The surface this antibody Fv covers is made mostly of β-strands, on an SRPBCC family protein from Actinomycetes. Charged side chains crowd much of it, beside a patch of valine, alanine and tryptophan.

Target: MSEILVEETVDRPIGAVWAVVSDVTGHRLPLTHVTTDPGEPGVGWRFAGVTALGPLRFTDSMVVTRWTPPSPERPDYAEYAVVKTGRLLSGWAEVTLESVAAARTTVRWREEIVVHPYALGRLAAPLTDRAVRAMFRRAVAEMLSRA

Starting design: VH: EVQLQESGPSLVKPSQTLSLTCSVTGDSVTSDGWSWIRKFPGNKLEYMGYIRISGKTYYHPSLKSRISITRDTSKNQYYLQLNSVTTEDTATYYCASSGLSVWGAGTTVTVSS VL: DIVLTQSPATLSVTPGDSVSLSCRASQSVGLSLHWYQQKSHESPRLLIKYALALMSGIPSRFSGSGSGTDFTLSINSVETEDFGMYFCQQSGTGSKTFGGGTKLEIK

Predicted starting complex, target first:
């Protein structure tokens, strides 16, 4: 329910880190595939993660609200953000990248997820807040190791 | 839990420099970007500027000639300096995280002779 | 740059009423519009992020809608604790700006 923050600093240039974190199809989750709008990501671009648990399908739909790759005008900063648009999940995510040196990038991944209806979501989710944060932190670290 | 606390003078004379401090607890001042916002009498909010993780700054164009935002990692603080103040700078000043999700309690500064 | 016009300036209601607060942007901000509540003697509190996302700990009677230039904050069955100022804020391009606010007050 509360905000999850993952902060990692990697010894890679911002462009390499951006290529990994901005590719939503490369975010590897168990039993999940990603569908996207056609074309290049940008504000208004939609995508969804569809998780299959036997006969049950769980869709996490999102719309990009910010999309700022590294650029010649601002070579040391990049960001994107999304808002969740599905009936079951609401929330948001923000990913920011900032060069702290030429080949060293700090990644901040902030996310908040609200499951609806609240009582039903709590019944189906036995993991503690600390365990969910640890799993999320591990997933982000694995993604960044591929940069 | 990140907490922000503003400190500084409550009264400043016209033409002087207003200097405010924001003390950050629960996180490092270098782990996020940090903002200054002010609220004028009459409930008008103005985003003044921010300092990014890299230390680079952004300032509202109307303030660019007289504003400075800096930080001190050893004290875990960041600062606002506003030069050549007038009575129109009388406001409640807030420090906040760059995403504006965490705010200080605010400090009221009156500019008068 | 981008002007946010909030209406009405003041909204007087009885607890239990449902209300809608409007924010109109002078040019499109996509979904990069956020809603804040400020009660007397408190700092602003972020209610809704990116037009649609209710922040954790905010009551479910609050909701946001809209995109582009027209945005609405809805409060379903106002409670006495909801009275205060409401501000919209855009982060779409350039300088971040706030709307002029709507005061929600008891009738």
């Amino acid at each position: 329910m509360s905000e999850i923050l993952v902060e990692e600093t990697v010894d890679r240039p911002i462009g390499a880190v951006w290529a990994v974190v901005s590719d939503v199809t490369g975010h590897r989750l168990p039993l999940t595939h990603v569908t996207t709008d056609p074309g290049e990501p940008g504000v208004g671009w939609r995508f969804a993660g569809v998780t299959a648990l036997g006969p049950l399908r769980f869709t996490d739909s999102m719309v990009v609200t910010r999309w700022t790759p590294p650029s010649p005008e601002r070579p040391d900063y990049a960001e994107y953000a999304v808002v969740k648009t599905g009936r079951l999940l609401s929330g948001w995510a923000e990913v920011t990248l900032e060069s702290v040196a030429a080949a060293r990038t700090t990644v901040r991944w902030r996310e908040e997820i609200v499951v609806h209806p609240y009582a039903l979501g709590r019944l189906a989710a036995p993991l503690t807040d600390r365990a969910v944060r640890a799993m999320f932190r591990r997933a982000v670290a694995e993604m960044l190791s591929r940069a | 839990e990140v907490q922000l606390q503003e400190s500084g003078p409550s009264l400043v004379k016209p033409s002087q420099t207003l200097s405010l401090t924001c003390s950050v607890t629960g996180d490092s001042v270098t782990s996020d970007g940090w903002s200054w916002i002010r609220k004028f009498p009459g409930n008008k909010l103005e985003y003044m500027g921010y300092i990014r993780i890299s230390g680079k700054t952004y300032y509202h164009p109307s303030l660019k000639s007289r504003i400075s935002i800096t930080r001190d990692t050893s004290k875990n603080q960041y600062y606002l300096q506003l030069n050549s103040v007038t009575t129109e700078d009388t406001a409640t000043y807030y420090c906040a995280s760059s995403g504006l999700s965490v705010w200080g309690a605010g400090t009221t500064v009156t500019v008068s002779s | 740059d981008i002007v946010l016009t909030q209406s009405p300036a003041t909204l007087s209601v009885t607890p239990g009423d449902s209300v809608s607060l409007s924010c109109r942007a002078s040019q499109s901000v996509g979904l990069s519009l956020h809603w804040y509540q400020q009660k007397s003697h408190e700092s602003p509190r972020l209610l809704i992020k990116y037009a649609l996302a209710l922040m954790s700990g905010i009551p479910s009677r609050f909701s946001g809608s809209g995109s582009g230039t027209d945005f609405t904050l809805s409060i379903n069955s106002v409670e006495t604790e909801d009275f205060g100022m409401y501000f919209c804020q855009q982060s779409g391009t350039g300088s971040k700006t706030f709307g002029g606010g709507t005061k929600l007050e008891i009738k």

Numbering runs sequentially along each chain, not by an antibody scheme. At the outset, VH meets target R108, R110, D76 and E98, while VL lies across target T65, R66, V83, W92 and E94. Every structure and change in binding here is a computational prediction, not an observation. Each design is made from, and compared with, the best so far, called the reference.

Q: Is it true that R to E at VH position 52, with M to P at VL position 55, would leave binding unaffected?

A: No, predicted binding drops sharply. VH R52 forms a salt bridge with target D76 and lies against Y77 and E98, while VL M55 rests on target W92. The variant has no reliable pose. Glutamate facing two acids is a plausible cause, but proline may also distort its loop.

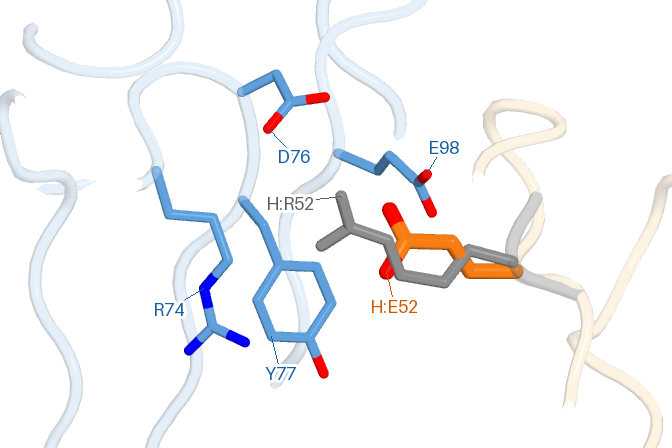
R to E at VH position 52, overlaid on the earlier pose near target R74, D76, Y77 and E98, with the old side chain gray, the new orange and the target blue. Throughout, dashed lines are the polar contacts of just the one model drawn; the description keeps to bonds found in a majority of the models.

Q: Would G to K at VH position 99 make a stronger or a weaker candidate?

A: Much weaker, the prediction says. This CDR-H3 glycine has no lasting contact with the target, and with lysine there the Fv cannot be placed confidently. The contacts offer no explanation.

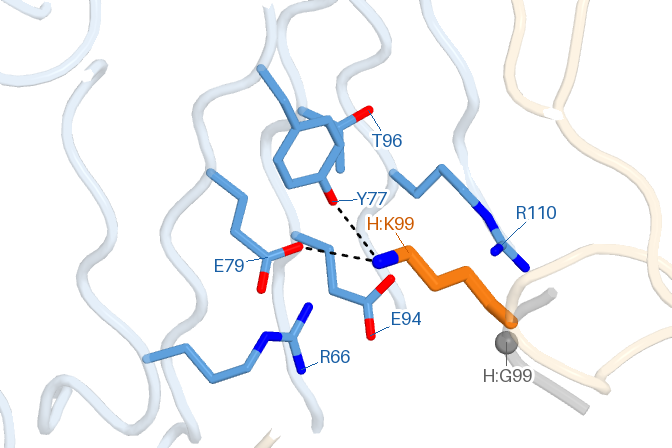
G to K at VH position 99, with target R66, E79 and E94.

Q: How would you categorise S to N at VH position 54: affinity-enhancing, affinity-reducing or affinity-neutral?

A: Affinity-reducing, as modelled. In CDR-H2, S54 hydrogen-bonds to target E98 through both backbone and side chain. Asparagine leaves the pose uncertain, perhaps because a larger side chain fits this close approach poorly.

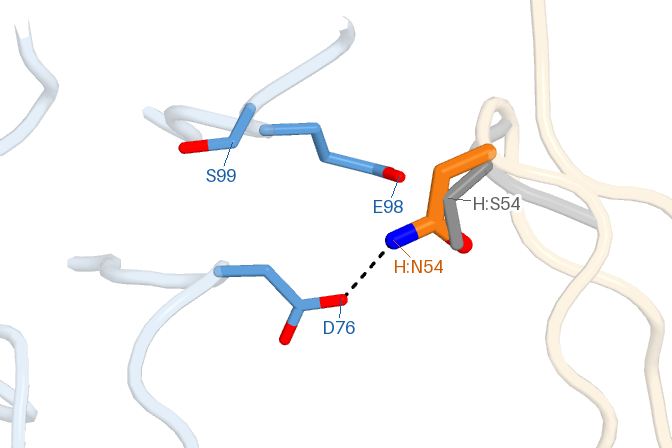
S to N at VH position 54, with target D76, E98 and S99.

Q: Is it true that G to Q at VL position 92, with G to E at VL position 94, would leave binding unaffected?

A: No, predicted binding rises, and this design becomes the reference. VL Q92 only grazes target R66, as the glycine did, while VL E94 newly brushes target R74. VL S32 shifts its hydrogen bond from the target's T65 backbone to R66. An acid near arginine may help, as may a less flexible CDR-L3, but neither mutation is tested alone.

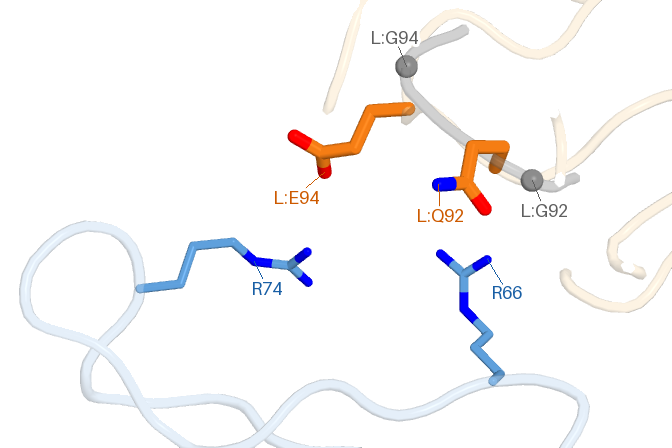
G to Q at VL position 92 and G to E at VL position 94, with target R66 and R74.

Q: Would D to Q at VH position 32 make a stronger or a weaker candidate?

A: Far weaker, it seems from the model. D32 in CDR-H1 forms a salt bridge with target R110, and the glutamine variant finds no dependable pose. An amide can hydrogen-bond, but it lacks the negative charge this site probably needs.

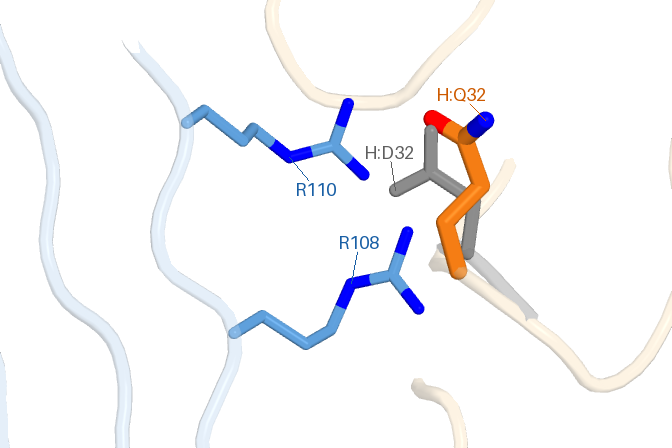
D to Q at VH position 32, overlaid on the earlier pose beside target R108 and R110.

Q: Is Y to F at VL position 50 affinity-enhancing, affinity-reducing or affinity-neutral?

A: Strongly affinity-reducing, by prediction. Y50 in CDR-L2 lies against target T65, R66, A81, V83 and E94, and hydrogen-bonds to that glutamate. Phenylalanine removes only the hydroxyl, yet the pose becomes unreliable, suggesting that this bond helps seat the ring.

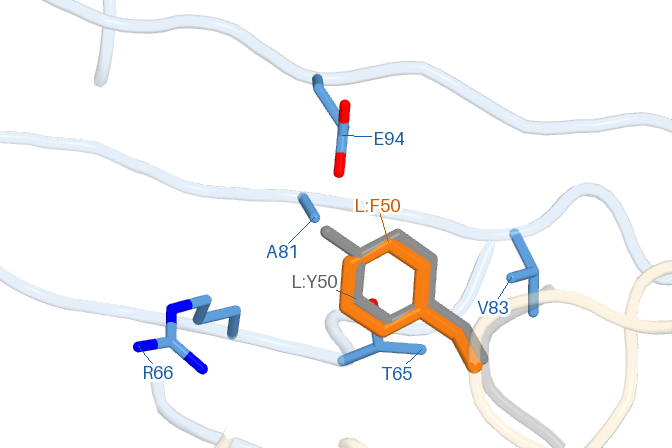
Y to F at VL position 50, with target T65, R66, A81, V83 and E94.

Q: Is it true that S to R at VH position 31, S to G at VL position 32 and A to T at VL position 53 would together leave binding unaffected?

A: No, computed binding falls steeply, and no convincing pose remains. In the reference, the VH S31 backbone bonds to target R108, VL S32 bonds to target R66, and VL A53 sits against target V83 and W92. Arginine might repel R108, glycine loses a hydroxyl, and threonine might crowd the nonpolar patch. We cannot separate these effects.

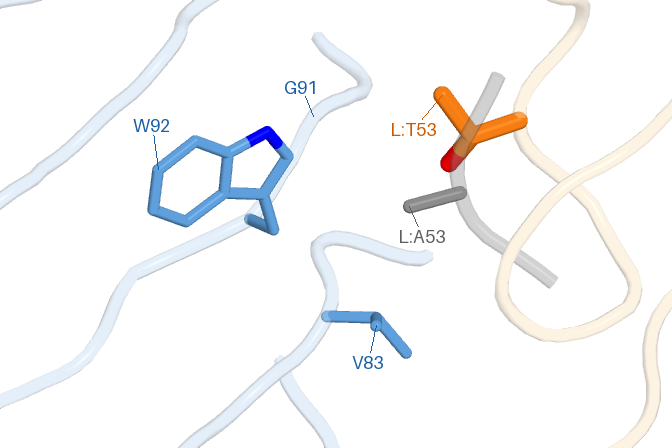
A to T at VL position 53, with target V83, G91 and W92.

Q: Would G to K at VH position 99 make the current reference a stronger or a weaker candidate?

A: Stronger, the model suggests, so the lysine is carried forward. Where glycine made no stable contact, K99 forms a salt bridge with target E79 and lies along target E94, a natural setting for a positive charge. VH D27 also gains a salt bridge with target R108, though it nears the like-charged E7, to which VH S31 now bonds.

The same mutation fared badly before VL Q92 and E94 arrived. Perhaps they steady the pose enough for lysine to find its partner. A mutation's predicted value can depend on its background.

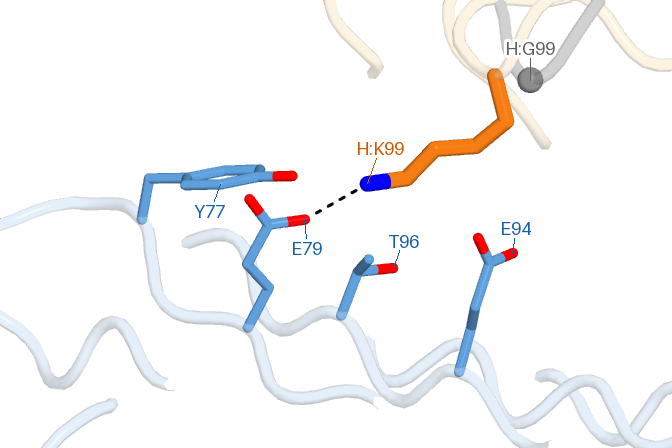
G to K at VH position 99, with target Y77, E79, E94 and T96.

Q: Which label suits S to Y at VH position 54: affinity-enhancing, affinity-reducing or affinity-neutral?

A: Affinity-reducing, in the computation. Tyrosine touches target E98, V100 and T106 and hydrogen-bonds to T106, but gives up both of serine's bonds to E98. The new contacts of VH D27 and S31 vanish too, although VH R52 gains a salt bridge with E98. As with asparagine, extra bulk appears to suit this position poorly.

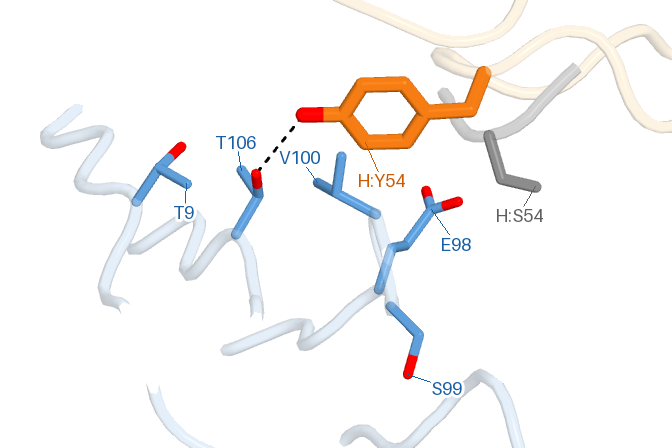
S to Y at VH position 54, with target E98, V100 and T106.

Q: Is it true that S to K at VH position 54, with Y to W at VL position 50, would leave binding unaffected?

A: No, it is expected to drop a long way, with no trustworthy pose. VH S54 bonds to target E98, and VL Y50 to target E94. Lysine complements an acid but may be too long here, while tryptophan is bulkier than tyrosine and lacks its hydroxyl. Either could be responsible.

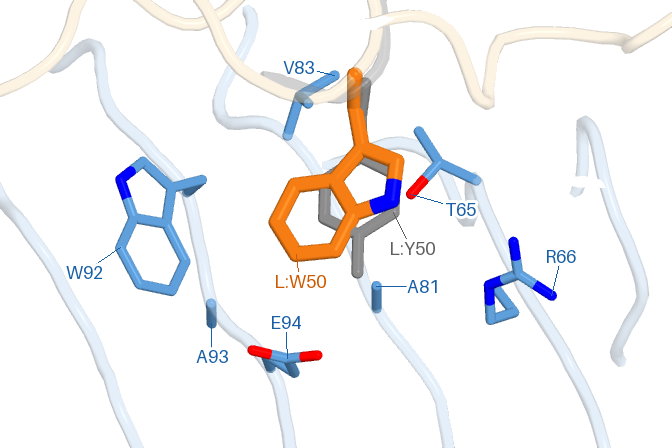
Y to W at VL position 50, with target T65, A81, V83, W92 and E94.

Q: Would S to Y at VH position 31, G to L at VL position 30 and Y to F at VL position 50 together make a stronger or a weaker candidate?

A: Weaker, by the model's estimate. VH Y31 keeps the backbone bond to target R108 but trades a hydrogen bond to target E7 for packing. VL L30 settles against target V43, which glycine hardly reached. VL F50 stays in place this time, without the bond to target E94. That loss fits the earlier phenylalanine result, though it need not be the only cause.

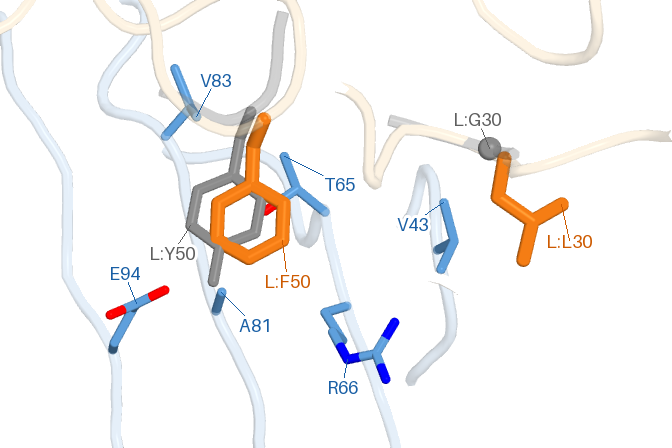
Y to F and G to L at VL positions 50 and 30, with target V43, T65, R66 and E94.

Q: Where does D to T at VH position 32 belong: affinity-enhancing, affinity-reducing or affinity-neutral?

A: It is predicted to be severely affinity-reducing. In this reference D32 forms salt bridges with both target R108 and R110, and threonine yields no settled pose. Two neutral polar replacements now point to the charge as what matters.

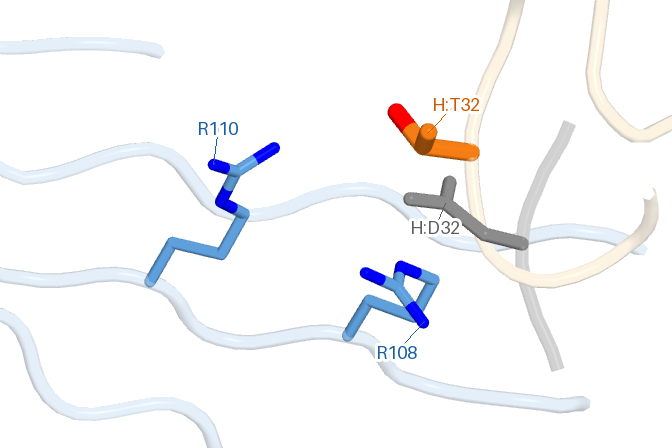
D to T at VH position 32, with target R108 and R110.

Q: Is it true that D to E at position 27, D to Y at position 32 and K to P at position 99, all in VH, would leave binding unaffected?

A: No, modelled binding drops heavily and the pose is in doubt. VH E27 retains the charge that paired with target R108. Tyrosine, however, removes the acid facing target R108 and R110, and proline removes the base facing target E79. Those losses are the likely causes, though their shares are unknown.

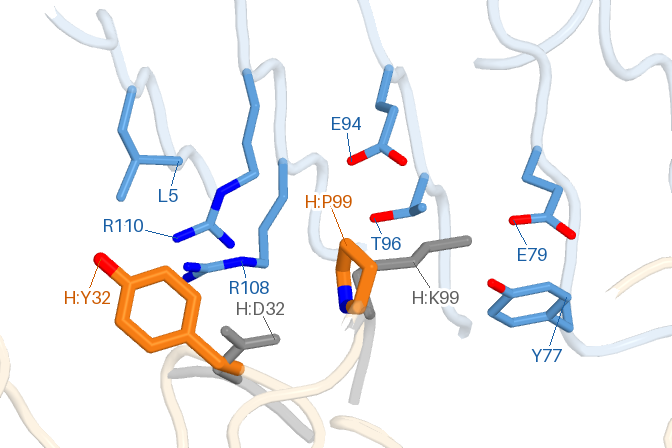
D to Y and K to P at VH positions 32 and 99, overlaid on the earlier pose near target E79, E94, R108 and R110.

Q: Would G to Q at position 30, M to K at position 55 and S to D at position 91, all in VL, make a stronger or a weaker candidate?

A: Stronger, according to the prediction, and all three enter the reference. Q30 rests on target V43, which glycine only skimmed. K55 preserves methionine's contact with target W92 and adds a salt bridge with E112. D91 keeps serine's backbone bond to target R66 and adds a salt bridge to it. Meanwhile, VH S54 loses its side-chain bond to target E98, and VH R52 pairs with that acid. This design alone cannot apportion the credit.

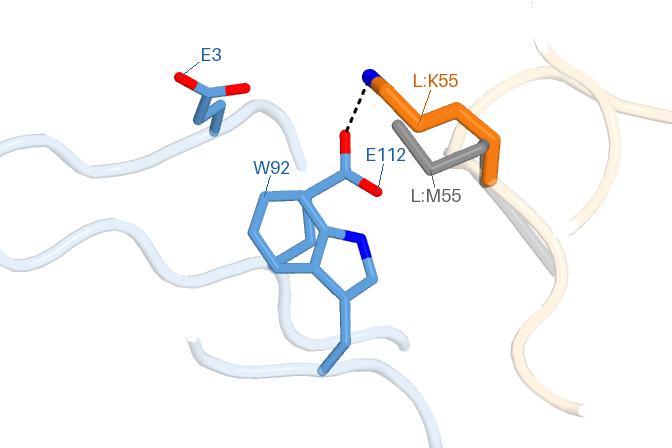
M to K at VL position 55, with target E3, W92 and E112.

Q: Taken together, are Y to E at VH position 50, L to H at VL position 31 and D to M at VL position 91 affinity-enhancing, affinity-reducing or affinity-neutral?

A: Affinity-reducing, as computed. VH E50 loses tyrosine's faint contact with target R74. VL H31 still touches target T65 but, unlike leucine, misses V43. VL M91 keeps the backbone bond to target R66 without the salt bridge. VH R52 also loses its bridges to target D76 and E98, so weakened charge pairing in both chains may contribute.

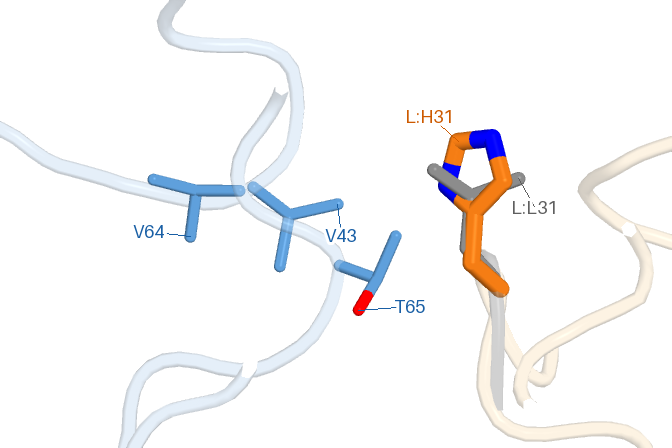
L to H at VL position 31, with target V43, V64 and T65.

Q: Is it true that K to M at VL position 55 would leave binding unaffected?

A: Yes, predicted binding is essentially unchanged, and the reference keeps its lysine. Methionine loses the salt bridge with target E112 but still lies on W92, while VH S54 regains its side-chain bond to target E98. The E112 bridge therefore seems dispensable, and the earlier gain more likely comes from VL Q30, D91 or both.

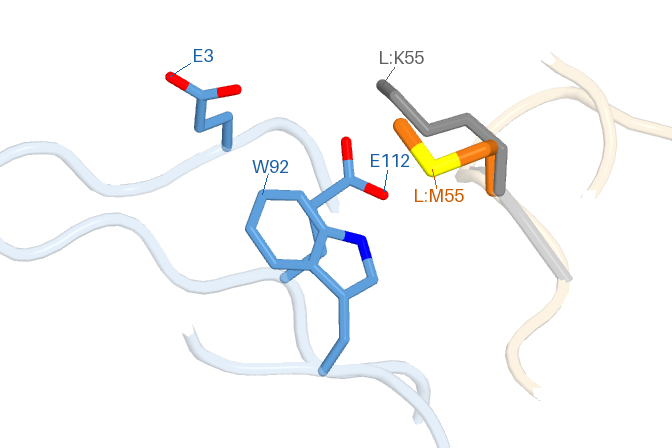
K to M at VL position 55, with target E3, W92 and E112.

The best design overall carries VH K99 and VL Q30, K55, D91, Q92 and E94. It is predicted to bind far better than the start, with a confidently modelled interface in which VL E94 forms a salt bridge with target R74.

Final design: VH: EVQLQESGPSLVKPSQTLSLTCSVTGDSVTSDGWSWIRKFPGNKLEYMGYIRISGKTYYHPSLKSRISITRDTSKNQYYLQLNSVTTEDTATYYCASSKLSVWGAGTTVTVSS VL: DIVLTQSPATLSVTPGDSVSLSCRASQSVQLSLHWYQQKSHESPRLLIKYALALKSGIPSRFSGSGSGTDFTLSINSVETEDFGMYFCQQDQTESKTFGGGTKLEIK

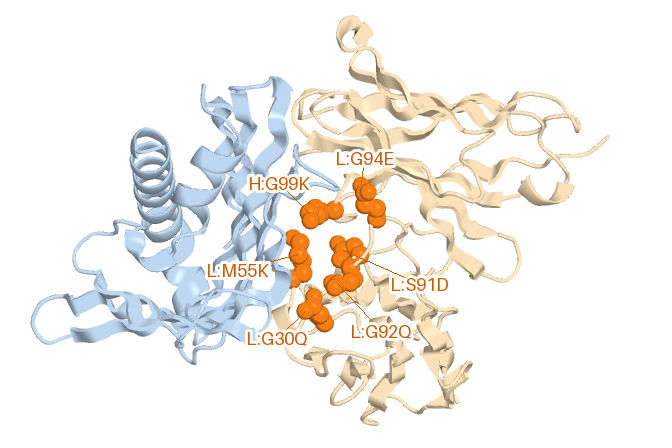
The final complex, with the target pale blue, the binder pale orange and side chains that differ from the start as orange spheres.

What, then, does this target want? The predictions favor matched charges spread across both chains. The clearest cases are aspartate at VH 32 for target R108 and R110, and lysine at VH 99 for target E79, the latter only once CDR-L3 has changed. Acids at VL 91 and 94 face target R66 and R74, and arginine at VH 52 faces target D76 and E98, though these are tested only alongside other mutations. VH K56 and VL K49, never varied, pair with target D76 and E94.

The predictions also favor tyrosine at VL 50, with its hydroxyl on target E94, and a small serine at VH 54 beside target E98. At VL 55, either methionine or lysine can cover target W92. They argue against neutralising VH 32, enlarging VH 54 or replacing the VL 50 tyrosine, and against assuming that every added contact or salt bridge brings a gain.